Fitting a nanobody to a Streptomyces InsO family transposase

A protein surface that mixes exposed hydrocarbon with positive charge asks two things of a binder. It must cover the nonpolar side chains without colliding with them, and it must accommodate nearby arginines, which give up their surrounding water reluctantly. The site studied here, a mostly helical face of an InsO family transposase from an unclassified Streptomyces, posed that problem to a nanobody of 112 residues. All structures and binding effects described were computed, and only experiments could confirm them.

Target sequence, possibly one domain of the protein: MRITGIEGRHLRRRKRTTVPDRIASPAPDLVQRVFHAGDLDEKWCGDITYVQVGGSWMYLACVLDICSRRVLGWSMASHMRTELVIDALNMAVATRGGSVTGVIFHADRGAQYTAAMFAQVCDGYGIRRSMGRVGSSYDNALAESFWQGLKRETMYQRLFTTMRQARLEIFQWLTYYNVRRRHSALNYLSPVEFEQQHLSAAKLAIAA

Starting nanobody: EVQLVESGGGLVQAGGSLRLSCVASGITISGDLLAWYRQPPGNERDWVATIIDGETKYADSVKGRFTVSRDNAKNTLYLQMNSLEPEDTATYYCWDDYKAIWGQGTLVTVSS

Residues were numbered sequentially along each chain, without an antibody numbering scheme. In the starting model, the binder's Leu33, Ala35, Tyr37, Trp47 and Thr50 gathered around the target's Phe171, while its Trp95 and Trp102 lay against the target's Met91. The binder's Asp46, Asp53, Asp60 and Asp97 formed salt bridges with the target's Arg70, Arg164, Arg180 and Arg167, respectively. Each candidate carried one or more swaps in the binder and was compared with the template, the best design up to that point.

On a first pass, Ile52Leu, in CDR2, was predicted to help binding. Both side chains rested against the target's Arg164 and Leu168, so the swap changed shape while keeping the same partners. Leucine branches farther from the backbone than isoleucine, which may have let the loop settle more comfortably. Elsewhere, the binder's Leu33 reached the target's Leu168, and its Asp97 traded the salt bridge with the target's Arg167 for a hydrogen bond to the target's Trp74. The binder's Lys63 also drew near the target's like-charged Arg180. This candidate became the template.

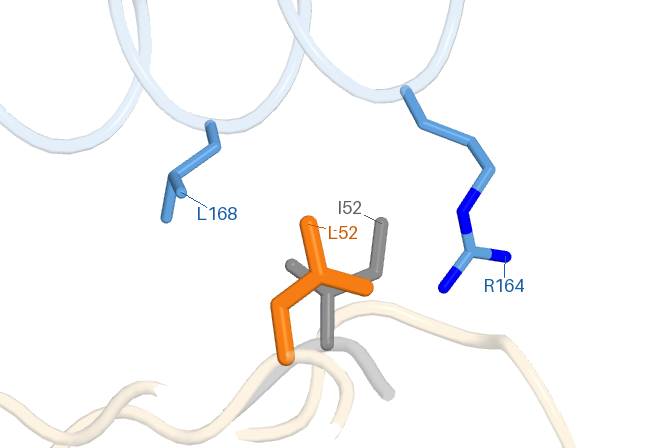
Ile52Leu beside the target's Arg164 and Leu168, with the old side chain gray, the new one orange and target residues blue. In every panel, a dashed line is a polar contact in that particular model; some don't hold up in repeat predictions, and the text doesn't count them.

In simulations of the complex, the Leu33Ile variant bound far less favorably than the template. Leu33, in CDR1, had touched both Leu168 and Phe171 of the target, and with isoleucine no reliable binding arrangement emerged. The two residues have identical atoms, so the fit here probably depended on shape as well as hydrophobicity.

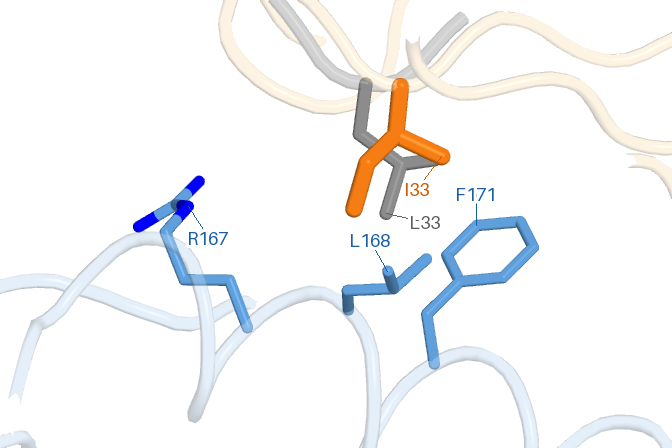
Leu33Ile with the target's Arg167, Leu168 and Phe171.

With Asp97Ser, predicted affinity fell steeply. This CDR3 aspartate had hydrogen-bonded to the target's Trp74 and leaned on its Phe171. Serine can also form hydrogen bonds, but it is shorter and uncharged. The variant could not be placed on the target with confidence, leaving open whether reach or charge mattered more.

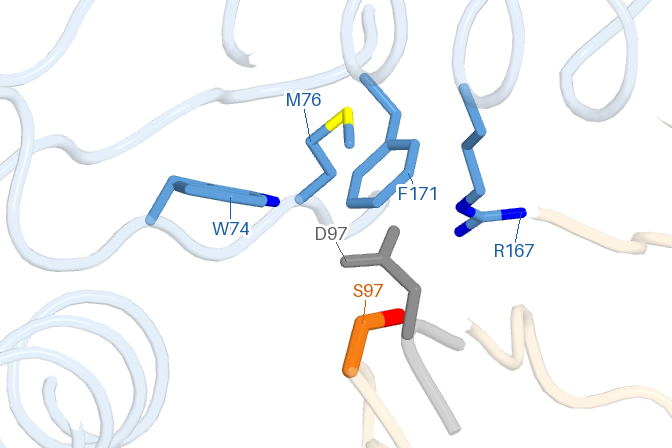
Asp97Ser among the target's Trp74, Met76, Arg167 and Phe171.

Trp95Val counted as a heavy loss for modelled binding. Trp95, at the base of CDR3, had laid its broad ring system against the target's Met91, a good partner because methionine's flexible, sulfur-containing chain molds itself to aromatic faces. Valine offered much less surface, a plausible reason why the complex became uncertain.

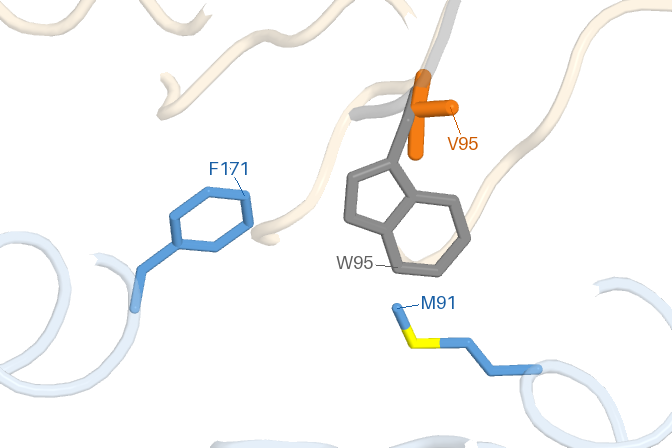
Trp95Val, laid onto the template's pose, near the target's Met91 and Phe171.

With Lys57Arg/Trp95Phe/Asp97Trp, the binder's predicted hold loosened greatly. The original residues had touched the target's Gln172, Met91 and the Trp74 and Phe171 pair, respectively, and the variant had no dependable pose. One ring shrank while a much larger group replaced an acid, but no single swap could be blamed.

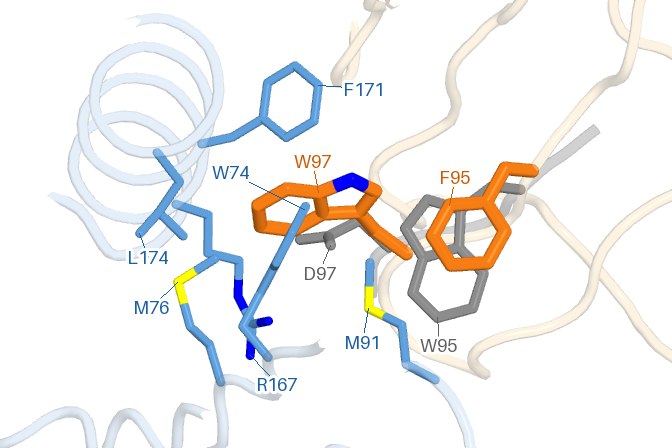
Asp97Trp and Trp95Phe with the target's Trp74, Met76, Met91, Arg167 and Phe171.

The verdict on Asp53Tyr was much poorer computed binding. Asp53, in CDR2, had formed a salt bridge with the target's Arg164. Tyrosine still hydrogen-bonded to that arginine and packed against it, and the binder's Lys63 even moved away from the target's Arg180. These contacts apparently did not make up for losing the charge pair.

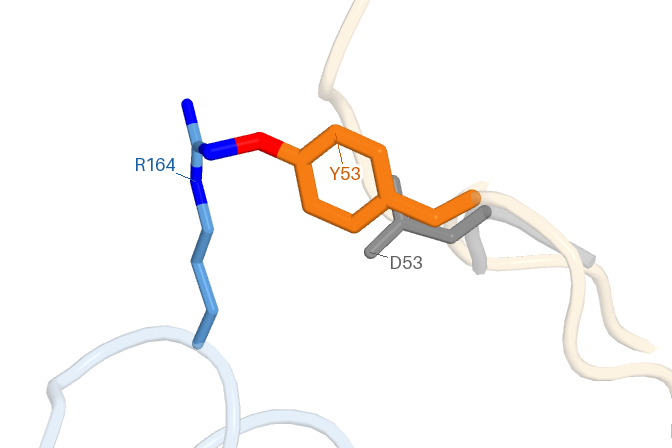
Asp53Tyr facing the target's Arg164.

Asp53Asn appeared to hurt binding in the model. Asparagine is nearly the same size as aspartate but neutral, and it only grazed the target's Arg164 where the salt bridge had been. With shape so well preserved, this comparison pointed to the negative charge as the useful feature.

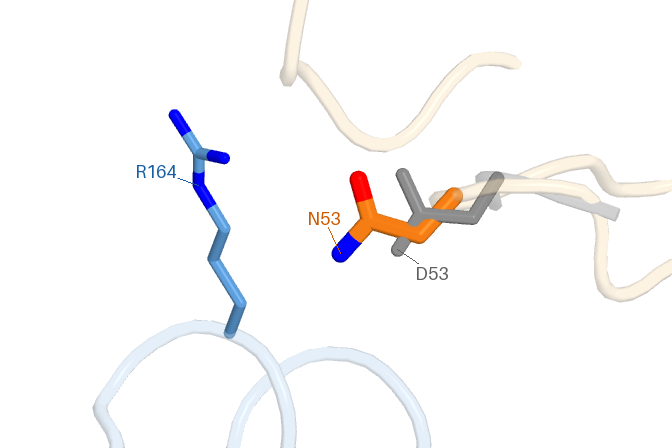
Asp53Asn beside the target's Arg164.

The simulated Leu33Phe variant bound much less favorably than the template. An aromatic ring might have stacked with the target's Phe171, yet no credible complex replaced the one in which leucine spanned that residue and Leu168. Together with the isoleucine result, this suggested a space with particular demands on shape.

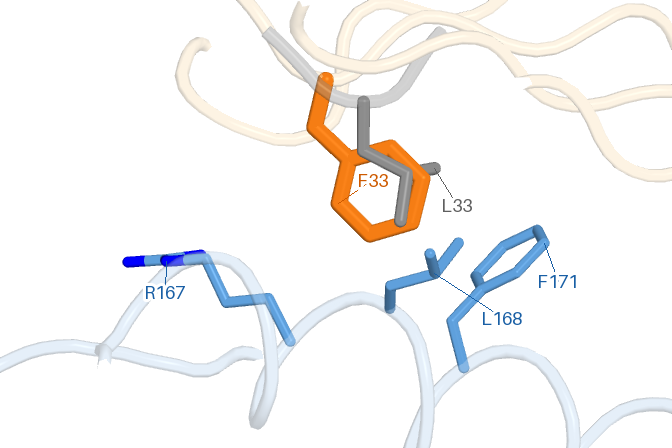
Leu33Phe against the target's Arg167, Leu168 and Phe171.

For Asp97Leu, computed affinity worsened sharply. Leucine resembles aspartate in outline and could in principle pack on the target's Phe171, but it cannot accept a hydrogen bond from the target's Trp74. The pose became unreliable, suggesting that a similar outline was not enough.

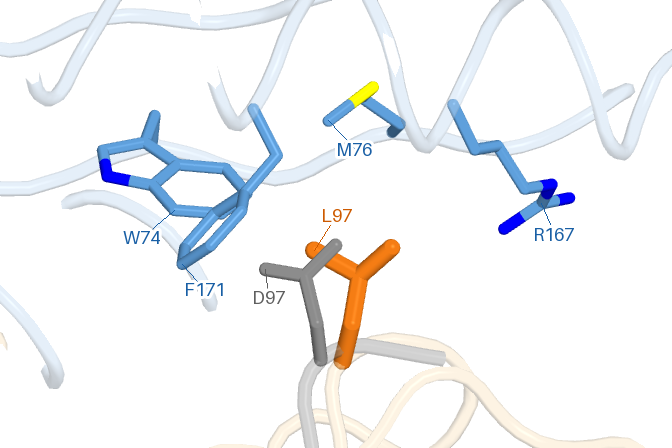
Asp97Leu near the target's Trp74, Met76, Arg167 and Phe171.

Lys57Gln came out a winner for predicted binding. This CDR2 position packed against the target's Gln172 both before and after, so the contacts did not explain the gain. One possibility was that a neutral amide suited an arginine-rich surface better than a positive lysine did. The candidate became the new template, carrying Leu52 and Gln57.

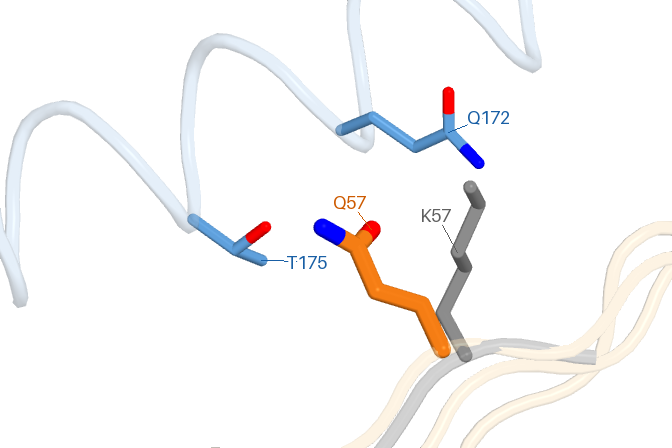
Lys57Gln with the target's Gln172 and Thr175.

Under Leu33Ile/Leu52Met/Asp97Phe, the modelled grip weakened severely. The template residues had between them touched the target's Trp74, Arg164, Leu168 and Phe171, and the variant found no convincing placement. Because Leu33Ile had already done badly alone, the result said little about methionine at position 52.

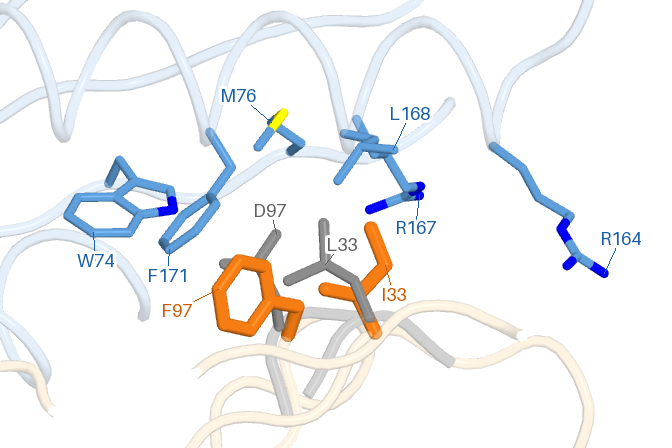
Asp97Phe and Leu33Ile with the target's Trp74, Arg164, Arg167, Leu168 and Phe171.

The bottom line on Asp53Trp was far poorer predicted binding. Tryptophan can lie flat against an arginine, but here it removed the salt bridge to the target's Arg164 and left the docking uncertain. All three replacements at this position lacked the charge, and the two bulky ones fared worse than asparagine.

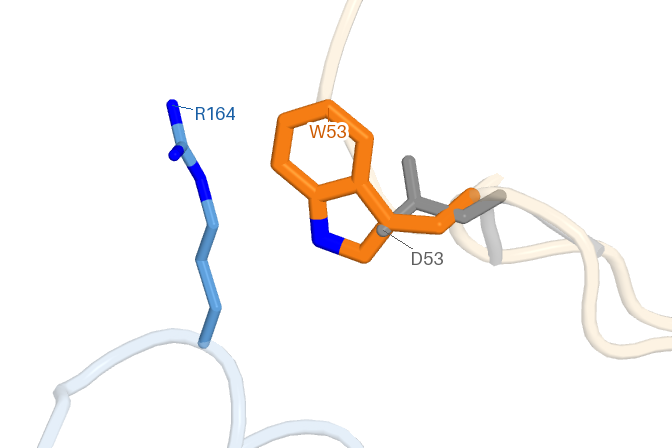
Asp53Trp next to the target's Arg164.

Leu33Tyr seemed, by computation, to hurt binding badly. It put a ring and a hydroxyl group where leucine had met the target's Leu168 and Phe171, and no trustworthy pose resulted. As with isoleucine and phenylalanine, a mismatch in shape was the simplest inference.

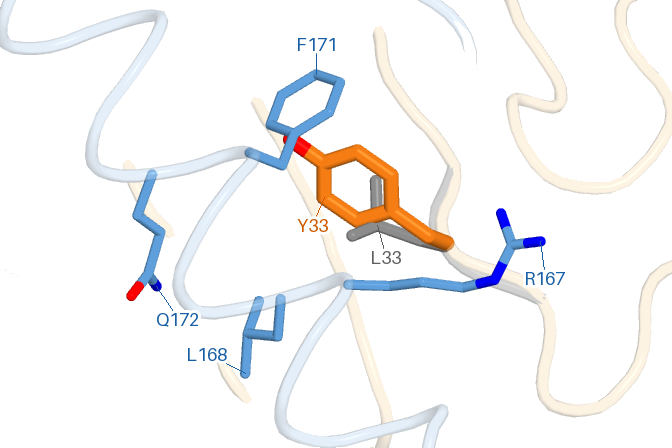
Leu33Tyr, laid onto the template's pose, with the target's Arg167, Leu168, Phe171 and Gln172.

In simulation, Glu55Gln/Trp95Ala/Asp97Asn bound far less favorably than the template. Glu55, in CDR2, had rested on the target's Leu168, while the two CDR3 residues had met its Met91, Trp74 and Phe171. The candidate lost two negative charges and a large ring at once, and its poorly defined complex could not separate those effects.

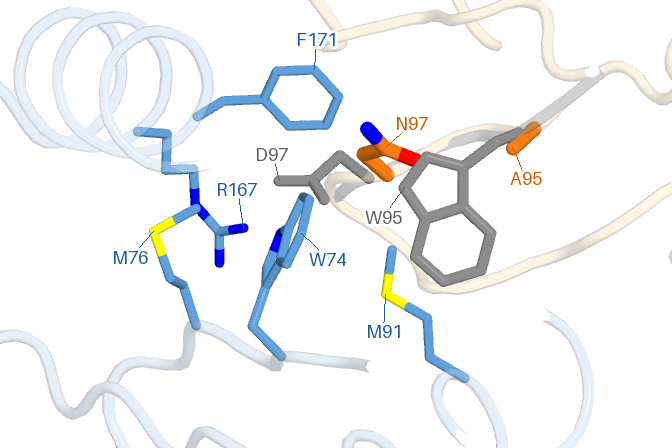
Asp97Asn and Trp95Ala, laid onto the template's pose, near the target's Trp74, Met91, Arg167 and Phe171.

With Ala35Met, expected affinity dropped a long way. Like the alanine, the methionine at this CDR1 position touched the target's Phe171. However, the binder's Leu33 lost contact with the target's Leu168 and Phe171, and its Tyr37 also came away from Phe171. The longer chain seemed to prop the surfaces apart, and a new salt bridge between the binder's Glu44 and the target's Arg70 did not compensate.

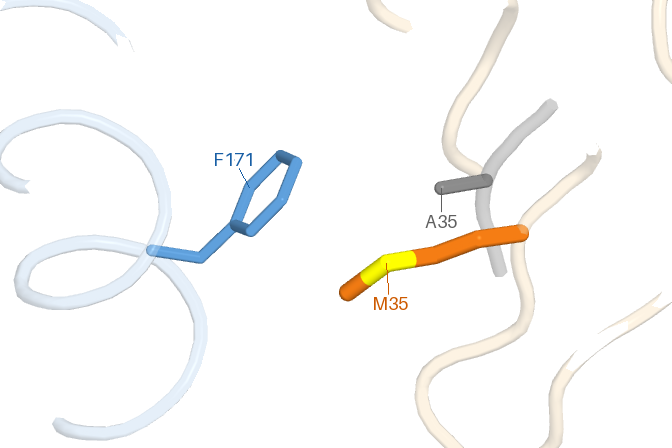
Ala35Met against the target's Phe171.

Asp97Ile rated as a major loss for predicted binding. Isoleucine had no way to keep aspartate's hydrogen bond to the target's Trp74, and the model gave no settled orientation. Serine, leucine and isoleucine differed in size and polarity but all lacked the carboxylate, which was probably what this spot near the target's Arg167 required.

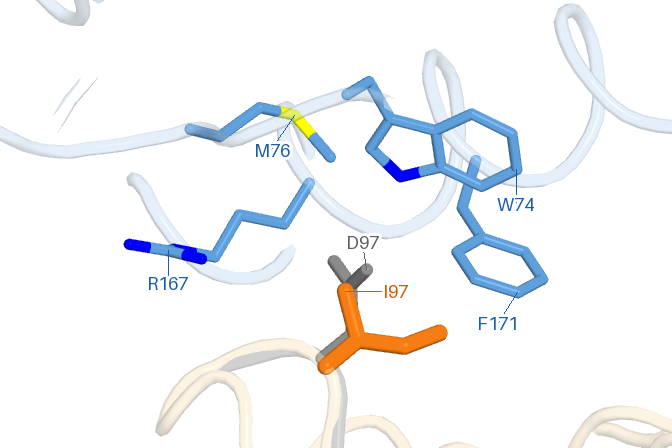
Asp97Ile, laid onto the template's pose, among the target's Trp74, Met76, Arg167 and Phe171.

With Glu55Tyr/Trp95Tyr/Asp97Tyr, the computed hold slackened drastically. Tyrosines are common in antibody binding sites, but these three replaced contacts with the target's Leu168, Met91, Trp74 and Phe171 without yielding a believable complex. The loss of Asp97 may have been sufficient, although the swaps were not separated.

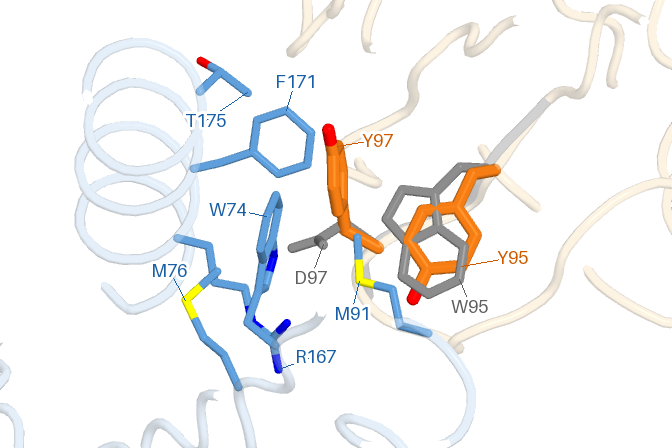
Asp97Tyr and Trp95Tyr, laid onto the template's pose, with the target's Trp74, Met91, Arg167 and Phe171.

The outcome for Gly31Asp/Tyr98Gly/Ala100Arg was improved predicted binding. In CDR1, Gly31 had made no lasting contact, whereas Asp31 hydrogen-bonded through its backbone to the target's Arg164. In CDR3, Gly98 gave up the tyrosine's packing on the target's Arg167. Ala100 had touched only the target's Asp87, but the long Arg100 packed on both Ser75 and Asp87 and hydrogen-bonded to the target backbone at Trp74 and Asp87. Two hydrogen bonds disappeared, from the binder's Arg45 to the target's Ala94 backbone and from its Asp97 to the target's Trp74. Arginine's reach and several hydrogen-bond donors plausibly helped, but the credit belonged to the three swaps together, and all were kept.

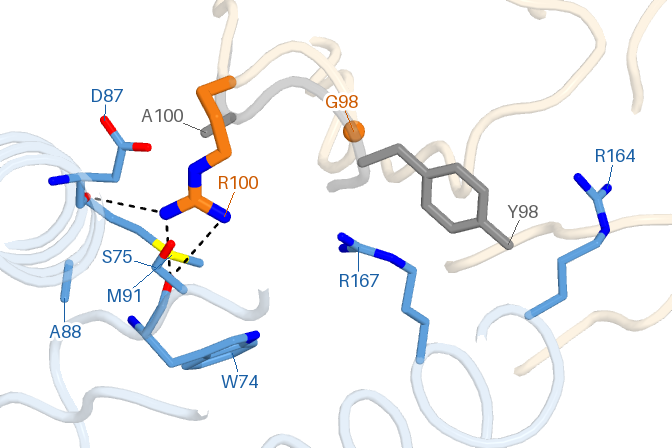
Ala100Arg and Tyr98Gly with the target's Trp74, Ser75, Asp87, Arg164 and Arg167.

That candidate was the best overall. It combined Gly31Asp/Ile52Leu/Lys57Gln/Tyr98Gly/Ala100Arg and was predicted to bind far better than the starting nanobody. In its confidently modelled interface, Asp97 again formed a salt bridge with the target's Arg167, and Gln57 hydrogen-bonded to the target's Thr175.

Final nanobody: EVQLVESGGGLVQAGGSLRLSCVASGITISDDLLAWYRQPPGNERDWVATILDGETQYADSVKGRFTVSRDNAKNTLYLQMNSLEPEDTATYYCWDDGKRIWGQGTLVTVSS

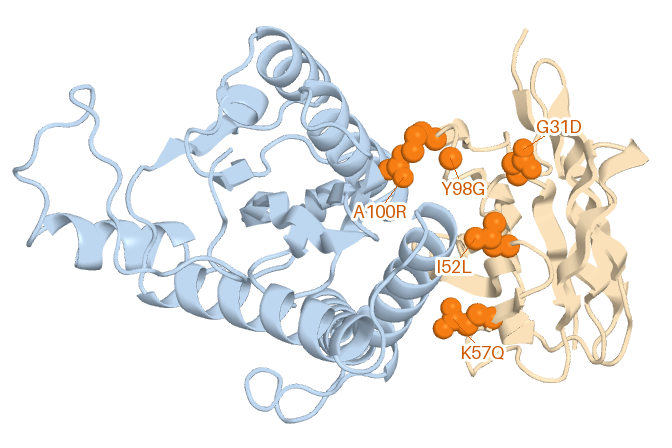
The whole final complex, with the target pale blue, the binder pale orange and side chains that differ from the start as orange spheres.

For this target, the predictions favored closely fitted nonpolar contacts surrounded by well-placed acids. The target's Leu168 and Phe171 were best served by leucines at binder positions 33 and 52 and a small alanine at 35, and its Met91 by the large tryptophan at 95. Aspartates at binder positions 53 and 97 suited the target's Arg164 and Arg167, while those at 46 and 60 paired with its Arg70 and Arg180 but were never varied. Neutral glutamine was preferred to lysine at binder position 57, and Asp31, Gly98 and Arg100 were favored as a set. The changes to avoid, according to the models, were removing the charge at 53 or 97, putting isoleucine or a ring at 33, adding bulk at 35 and shrinking the side chain at 95.